Target, a transcription regulator AsnC/Lrp ligand binding domain-containing protein: MAQAYVLLKVTPGYERNIVKELKDLPEVEDINELYGEWDIITKASVERIEDLDALLSEKMRKIEGVTLTSTMIVAEYKY

Starting design, a nanobody: QVQLQESGGGLVQPGGSLRLSCAASGTSDLRYLAGWYRQAPGKERELVASINEYGATRYAESVEGRFTISRDNVKNTLYLQMNSLKPEDTAMYYCRDYRKNSWGQGTQVTVSS

Here is the predicted structure of the unmutated complex.
């Protein structure tokens, strides 16, 4: 399993639809709108790292109004 | 202590149905991203179905149309309805809490005549 936080920049006025479409992606959770440079953050969980690239390029970036994404892969550290 | 407890497995004929349940207790929480996995002898554990906190579902291609994941947020319980069962569905079935990355002990499903 691989997990990542995805930040999204969006065209103003598209926020509600983008959040709605993100909610329909089974891999995502914890969707929040933000103040500041980025507009939306969400967490994604996939079985393999290759599936994360597909989720980003084929689904998230295809949502109308998404202009940029930034992905931060969760580091797995054993304590 | 086991915080995820699967039940509902058993022996069933091909074409039959079973309904699996997974009850969460303690700090386990199935109201967020949660799923069912299975592991057949000699194979790796594989995703069968998952459901996110908003109700969106994902299924393995091999079970789509036959299996349905659902959950009861009040009871903190995850379900897997399995219809049109095939011998290839024989496996130990596990419930997963993605936030805690924790698993139940599993319930055996055996499909044979």
């Amino acid at each position: 399993m691989a997990q990542a936080y995805v930040l999204l920049k969006v065209t103003p006025g598209y926020e509600r639809n983008i959040v709605k479409e993100l909610k329909d992606l089974p891999e995502v959770e914890d969707i929040n709108e933000l103040y500041g440079e980025w507009d939306i953050i969400t967490k994604a969980s996939v079985e393999r790292i290759e599936d994360l690239d597909a989720l980003l390029s084929e689904k998230m970036r295809k949502i109308e109004g998404v202009t940029l994404t930034s992905t931060m892969i969760v580091a797995e550290y054993k304590y | 202590q086991v915080q995820l407890q699967e039940s509902g497995g058993g022996l069933v004929q091909p074409g039959g149905s079973l309904r699996l349940s997974c009850a969460a207790s303690g700090t386990s929480d199935l109201r967020y991203l949660a799923g069912w996995y299975r592991q057949a002898p000699g194979k790796e554990r594989e995703l069968v179905a998952s459901i996110n906190e908003y109700g969106a579902t994902r299924y393995a291609e091999s079970v789509e149309g036959r299996f349905t994941i659902s959950r009861d947020n009040v009871k903190n319980t995850l379900y897997l309805q399995m219809n049109s069962l095939k011998p290839e569905d024989t496996a130990m079935y596990y419930c997963r809490d993605y936030r805690k990355n924790s698993w139940g002990q599993g319930t055996q499903v055996t499909v044979s005549s």

The structures described here, and every statement about stronger or weaker binding, come from a structure prediction model and not from a laboratory measurement. Residues are numbered sequentially along each chain.

## Phenylalanine at positions 52 and 54

The first design makes two swaps in the second binding loop (CDR2): phenylalanine in place of Asn52 and phenylalanine in place of Tyr54. It is predicted to bind far more weakly than the starting design, which stays the best design so far. In the starting design, the Asn52 side chain hydrogen-bonds to the target's backbone at Lys23, Leu25 and Val28 and rests against Pro26. Tyr54 lies against Lys23 and Ile31 and hydrogen-bonds to the backbone of Ile31. The model finds no reliable placement for the double swap, so its new contacts cannot be read. One likely factor is that phenylalanine cannot replace the hydrogen bonds of the asparagine side chain, but the two swaps are not separated here.

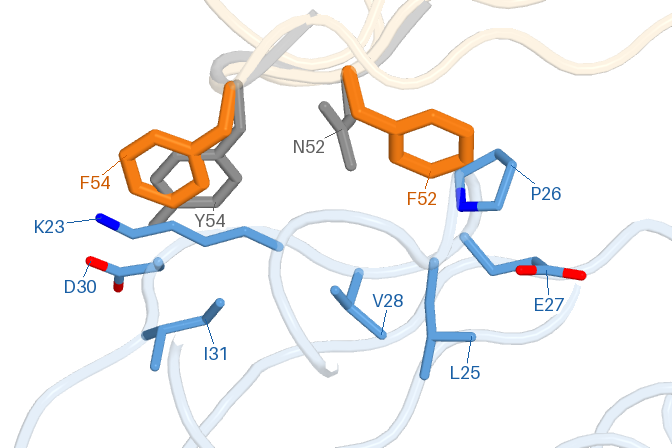
Phenylalanine in place of Asn52 and Tyr54, laid onto the earlier design's pose, near target residues Lys23, Leu25, Pro26, Val28 and Ile31; old side chains are gray, new ones orange and target residues blue. In every panel, a dashed line is a polar contact in that particular model; the description keeps to bonds found in a majority of the models.

## Tryptophan at position 54

This design has a single swap, tryptophan in place of Tyr54 in CDR2. It is expected to be a stronger binder than the starting design, and becomes the best design so far. Tyr54 touches Lys23 and Ile31 on the target; Trp54 covers those and also reaches Glu29 and Asp30 on the same strand as Ile31. The tyrosine's hydrogen bond to the backbone of Ile31 disappears, as do Asn52's bond to the backbone of Val28 and Glu53's bond to the backbone of Asp30. Glu53 also no longer sits close to the like-charged Glu29. The larger aromatic surface probably more than repays the lost hydrogen bonds.

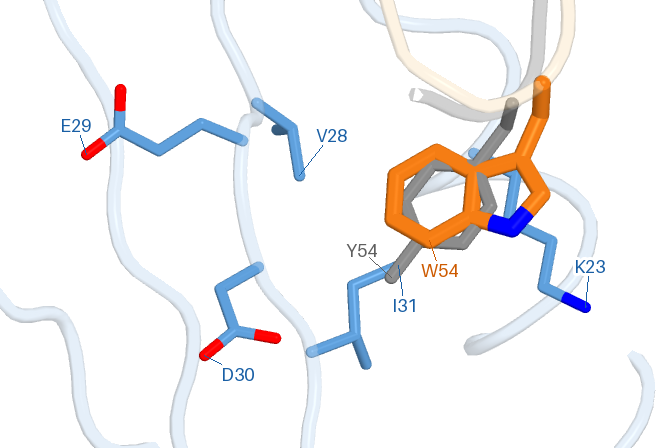
Tryptophan in place of Tyr54, with target residues Lys23, Val28, Glu29, Asp30 and Ile31.

## Lysine at position 33

Here the swap is lysine in place of Leu33, in the first binding loop (CDR1). The design scores about level with the best design so far, so the swap is not carried forward. Leu33 rests against the target's Glu29. Lys33 keeps that contact and adds hydrogen bonds to the backbone of Glu27 and to both the backbone and side chain of Ser45, while the binder's Tyr98 loses its contact with Ser45. A positive charge suits a neighborhood containing Glu27 and Glu29, yet the added bonds bring no clear predicted gain. The contacts alone do not say why.

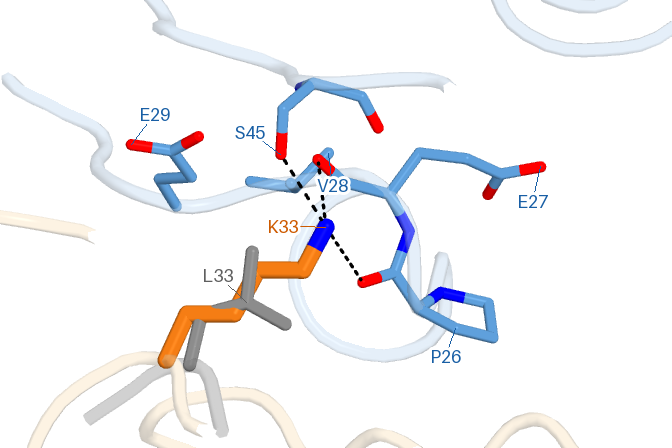
Lysine in place of Leu33, with target residues Glu27, Val28, Glu29 and Ser45.

## Arginine at position 53

The next swap puts arginine in place of Glu53, beside Trp54 in CDR2. This design is predicted to bind more tightly, and it takes over as the best design so far. Glu53 had only a loose approach to the target's Glu29, an acidic residue like itself. Arg53 instead forms a salt bridge with Asp30. Elsewhere, the binder's Arg58 gives up a salt bridge with Glu27. The likely reason for the gain is charge: this part of the target is acidic, and the swap replaces a negative side chain with a positive one.

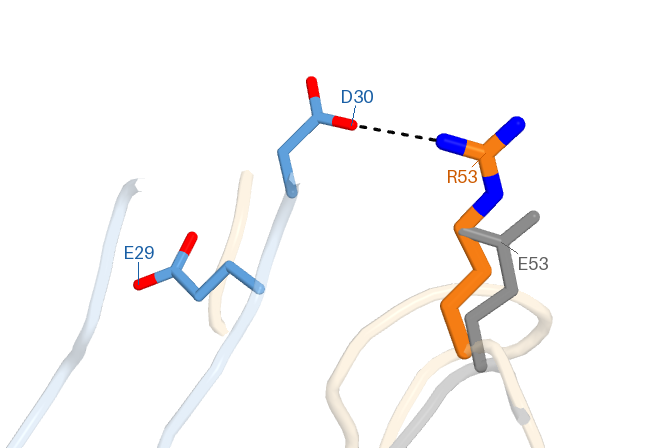
Arginine in place of Glu53, with target residues Glu29 and Asp30.

## Histidine at position 53 with glutamate at position 54

Two neighboring CDR2 swaps come together: histidine in place of Arg53 and glutamate in place of Trp54. The pair is predicted to weaken binding severely, and the best design so far is unchanged. Before the swaps, Arg53 pairs with Asp30, and Trp54 spreads over Lys23, Val28, Glu29, Asp30 and Ile31. Afterward, the model gives no trustworthy placement for either new side chain. Glutamate removes the aromatic surface and brings a negative charge toward Glu29 and Asp30, which plausibly hurts. How much histidine contributes cannot be told from this design.

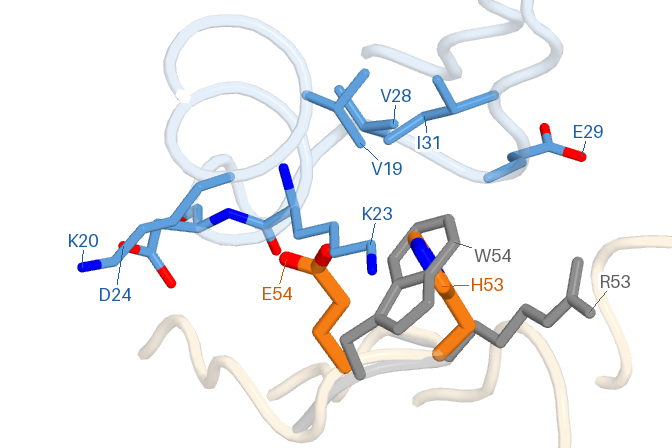
Histidine in place of Arg53 and glutamate in place of Trp54, laid onto the earlier design's pose, near target residues Lys23, Val28, Glu29 and Ile31.

## Arginine at position 33 with glutamate at position 52

This design combines arginine in place of Leu33 in CDR1 with glutamate in place of Asn52 in CDR2. It scores far below the best design so far and is dropped. Leu33 had rested against Glu29, while Asn52 had hydrogen-bonded to the backbone of Lys23 and Leu25 and sat against Pro26. With both swaps, no dependable pose emerges to show what replaces these contacts. Exchanging the neutral asparagine for a charged side chain may disturb its hydrogen bonds, but the design does not show which swap does the damage.

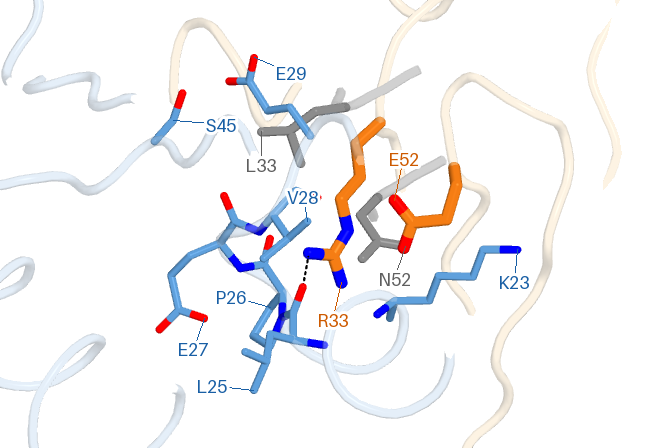
Arginine in place of Leu33 and glutamate in place of Asn52, with target residues Lys23, Leu25, Pro26, Glu29 and Ser45.

## Asparagine at position 33 with glutamate at position 54

Again there are two swaps, asparagine in place of Leu33 and glutamate in place of Trp54. The result is expected to be a much weaker binder, and neither swap is kept. Leu33's contact with Glu29 and Trp54's broad contact with Lys23 and the stretch from Val28 to Ile31 are the interactions at stake, and the model is too unsure of the new pose to say what remains of them. As in the earlier design with Glu54, the loss of aromatic surface and the added negative charge near acidic residues offer a plausible reason. The part played by Asn33 stays unknown.

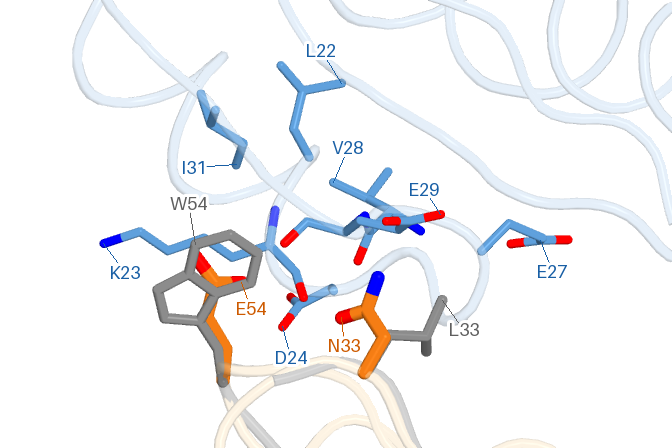
Asparagine in place of Leu33 and glutamate in place of Trp54, laid onto the earlier design's pose, near target residues Lys23, Val28, Glu29 and Ile31.

## Arginine at position 56

Arginine in place of Ala56, also in CDR2, is the only swap in this design. Binding is predicted to be weaker, so Ala56 stays. The small alanine fits against Asp24 and Pro26 of the target. Arg56 keeps both contacts and even gains a salt bridge with Asp24, but the binder's Asn52 loses its contact with Pro26. A long side chain is perhaps too bulky for this spot, at a cost the new charge pair does not cover.

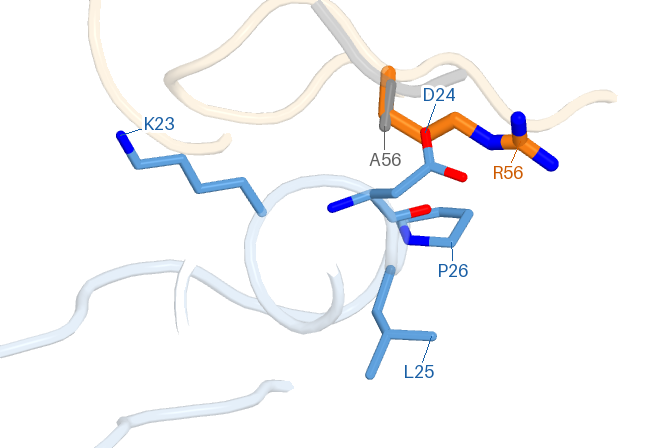
Arginine in place of Ala56, with target residues Lys23, Asp24, Leu25 and Pro26.

## Methionine at position 58

At the far end of CDR2, methionine replaces Arg58. The design is predicted to bind about as tightly as the best design so far, which is retained. Arg58 lies against Pro26; Met58 does the same and also touches Glu27. In CDR3, the third binding loop, Asn101 picks up a contact with the target's Met1. A nonpolar side chain can evidently cover Pro26 in the model, and the positive charge of Arg58 does not appear essential.

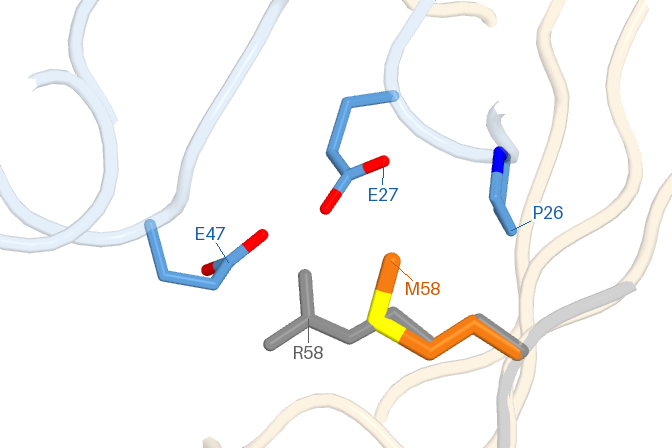
Methionine in place of Arg58, with target residues Pro26, Glu27 and Glu47.

## Glycine at position 56

This design returns to position 56, with glycine in place of Ala56. It falls far below the best design so far in predicted binding, and the swap is rejected. The methyl group of alanine is the whole side chain resting on Asp24 and Pro26, and glycine has none. The model offers no reliable pose for the result. Losing that small contact, along with the extra flexibility glycine gives a loop, may be responsible, though the size of the drop is more than the listed contacts would suggest.

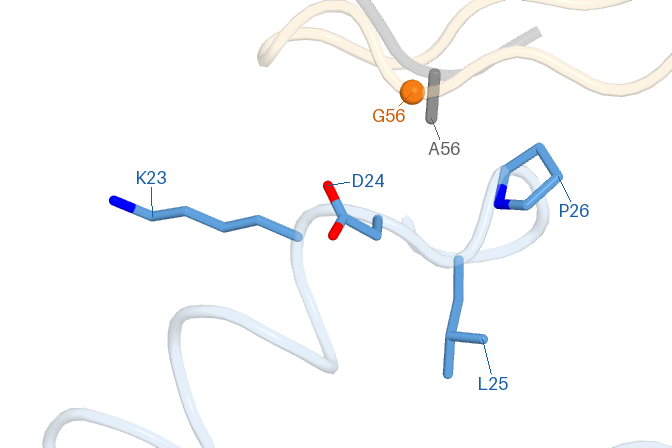
Glycine in place of Ala56, with target residues Lys23, Asp24, Leu25 and Pro26.

## Histidine at position 98

Attention moves to CDR3, with histidine in place of Tyr98. The swap is predicted to weaken binding, and Tyr98 is kept. Tyr98 rests against Met1 and Ser45 of the target. His98 stays in the same area but makes only glancing contact with Met1, Gln3, Glu29 and Ser45. Histidine is smaller and more polar than tyrosine, which probably makes it a poorer partner for the nonpolar Met1.

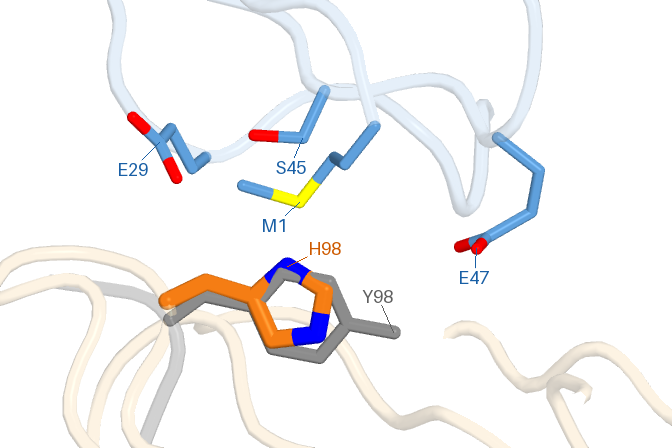
Histidine in place of Tyr98, with target residues Met1, Glu29, Ser45 and Glu47.

## Valine at position 33 with isoleucine at position 98

Two nonpolar swaps are paired: valine in place of Leu33 and isoleucine in place of Tyr98. Together they score below the best design so far, and both are discarded. Val33 still rests against Glu29, but Ile98 only grazes Met1, Gln3 and Ser45, where Tyr98 had made firmer contact with Met1 and Ser45. Nearby, the binder gains salt bridges from Arg58 to Glu27 and from Arg96 to Glu47, and a hydrogen bond from the backbone of Arg99 to Gln3. It loses the contacts of Leu47 with Glu47 and of Arg96 with Met1. The weaker hold at position 98 may matter, but the swaps are not tested apart here.

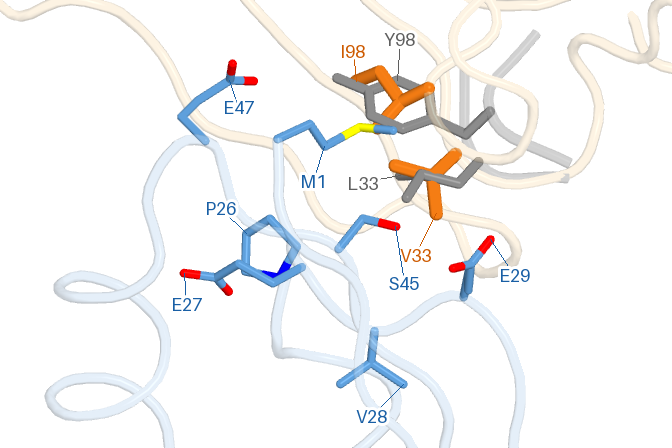
Valine in place of Leu33 and isoleucine in place of Tyr98, with target residues Met1, Glu29, Ser45 and Glu47.

## Leucine at position 98

With leucine in place of Tyr98 as the sole swap, the design is modelled as an equal of the best design so far, and the tyrosine remains. Leu98 makes only light contact with Met1, Gln3, Ser45 and Glu47. Around it, Arg58 pairs with Glu27, Arg96 pairs with Glu47, and Arg99 settles against Glu29, while the binder's Leu47 lets go of Glu47. These new charged contacts may offset the looser fit of leucine, though similar salt bridges did not rescue the design with Val33 and Ile98.

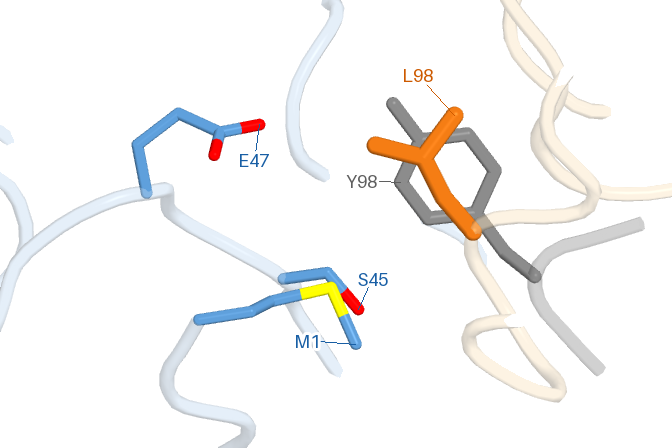
Leucine in place of Tyr98, with target residues Met1, Ser45 and Glu47.

## Lysine at position 33 with tyrosine at position 58

This design joins lysine in place of Leu33 to tyrosine in place of Arg58. The combination is predicted to strengthen binding, and both swaps enter the best design so far. Lys33 keeps the contact with Glu29 and adds hydrogen bonds to the backbone and side chain of Ser45. Tyr58 lies against Pro26, as Arg58 did. Lysine alone made little difference on an earlier background, so tyrosine may supply the gain, or the two may work together. Tyr58 is not tested by itself, and the question stays open.

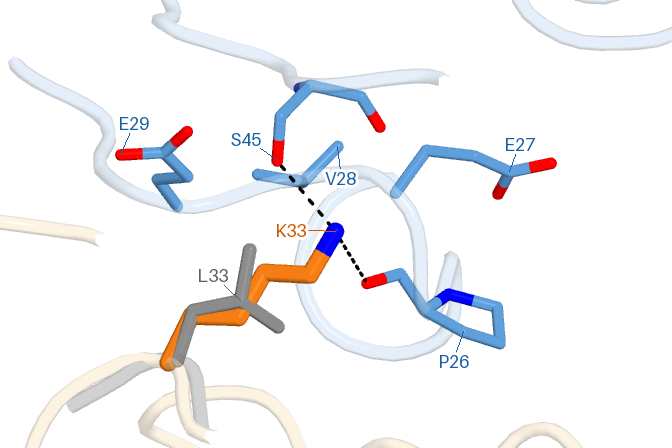
Lysine in place of Leu33, one of this design's two swaps, with target residues Glu27, Val28, Glu29 and Ser45.

## Glycine at position 56 on the new background

Glycine in place of Ala56 is tried again, now alongside Lys33 and Tyr58. The design is once more expected to be a far weaker binder, and Ala56 is retained. This time the contacts can be read: where alanine rests firmly on Asp24 and Pro26, Gly56 only skims Lys23, Asp24 and Pro26. The repeated result supports the inference that even alanine's small methyl group matters here.

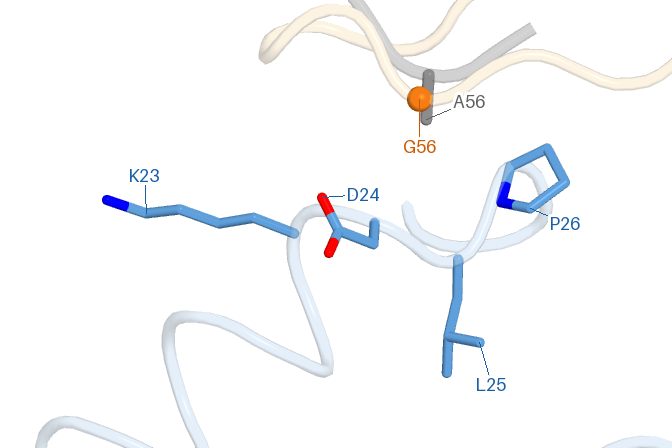
Glycine in place of Ala56 on the updated design, with target residues Lys23, Asp24, Leu25 and Pro26.

## Isoleucine at position 57

Next door, isoleucine takes the place of Thr57. Predicted binding is essentially unchanged, and the swap is not adopted. Both side chains come only marginally near the target's Pro26. With so little contact before or after, a small effect is what one would expect.

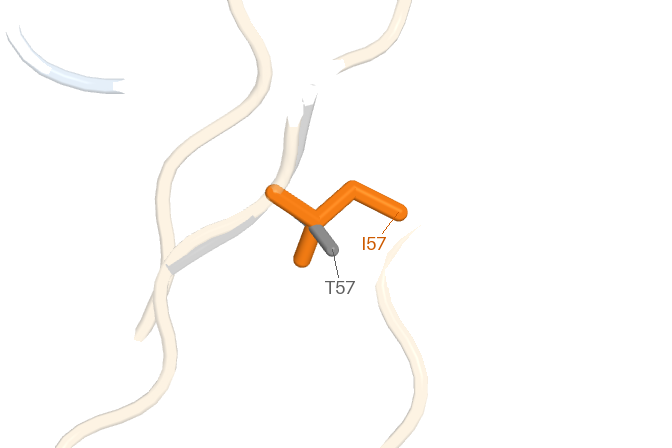
Isoleucine in place of Thr57, where no target residue is close enough to be drawn.

## Valine at position 28

Valine in place of Ser28 alters the early part of CDR1. The design comes out on a par with the best design so far, which is left as it was. Neither serine nor valine holds a steady contact with the target, so the change from polar to nonpolar probably has little to act on.

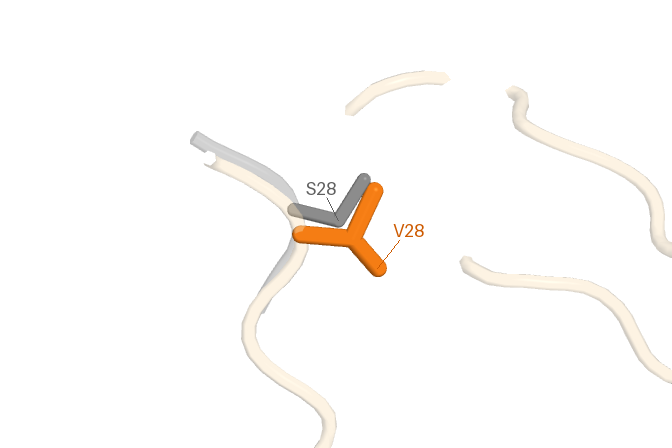
Valine in place of Ser28, where no target residue is close enough to be drawn.

## Leucine at position 56

Leucine in place of Ala56 tests a larger nonpolar side chain at this CDR2 position. It is predicted to bind far more weakly, and alanine stays in place. Ala56 sits against Asp24 and Pro26, but the leucine version has no pose clear enough to interpret. Leucine is nonpolar like alanine, so its extra bulk is the likelier problem.

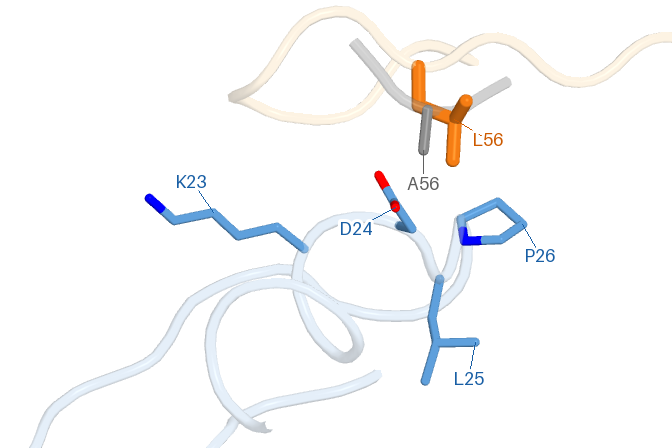
Leucine in place of Ala56, with target residues Lys23, Asp24, Leu25 and Pro26.

## The overall best design

The overall best is the design that carries Lys33, Arg53, Trp54 and Tyr58. It is predicted to bind far more tightly than the starting design.

Final design: QVQLQESGGGLVQPGGSLRLSCAASGTSDLRYKAGWYRQAPGKERELVASINRWGATYYAESVEGRFTISRDNVKNTLYLQMNSLKPEDTAMYYCRDYRKNSWGQGTQVTVSS

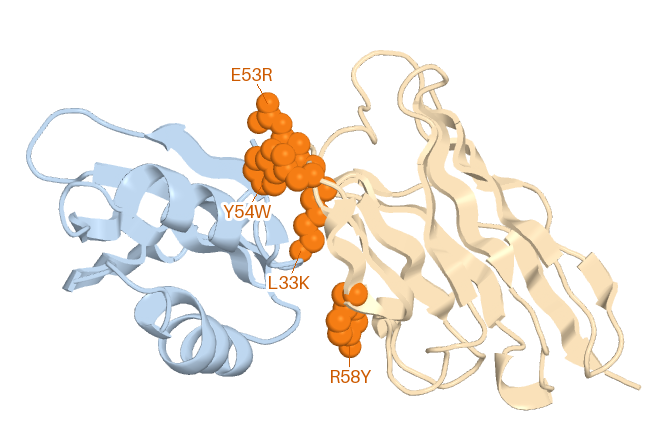
The whole final complex, with the target in pale blue, the binder in pale orange and the side chains that differ from the start as orange spheres.

## What this target wants from a binder

The predictions favor a CDR2 that lies along the target's stretch from Lys23 to Ile31. Position 54 wants a broad aromatic side chain: tryptophan outscores tyrosine, and both designs with glutamate there fail badly, though each carried a second swap. Position 53 favors a positive charge that can pair with Asp30, and arginine improves on glutamate.

Position 56 is the strictest one tested alone. Alanine fits against Asp24 and Pro26, while glycine, leucine and arginine all score worse, so the side chain should be small but not absent. Asn52 is best left alone for its hydrogen bonds to the target's backbone; phenylalanine and glutamate there both coincide with large predicted losses, but only in double swaps.

Position 58 needs to cover Pro26. Methionine matches arginine, and tyrosine belongs to a better pair with Lys33. Position 33 accepts leucine or lysine beside Glu29, with lysine's benefit unproven on its own. At position 98, near Met1, tyrosine or leucine is favored over the more polar histidine; isoleucine is unresolved, since it was tried only with Val33. Positions 28 and 57 have little influence in the swaps tried.

Above all, the predictions advise against placing negative charge close to Glu29 and Asp30, and against bulk at position 56, even when it brings a new salt bridge.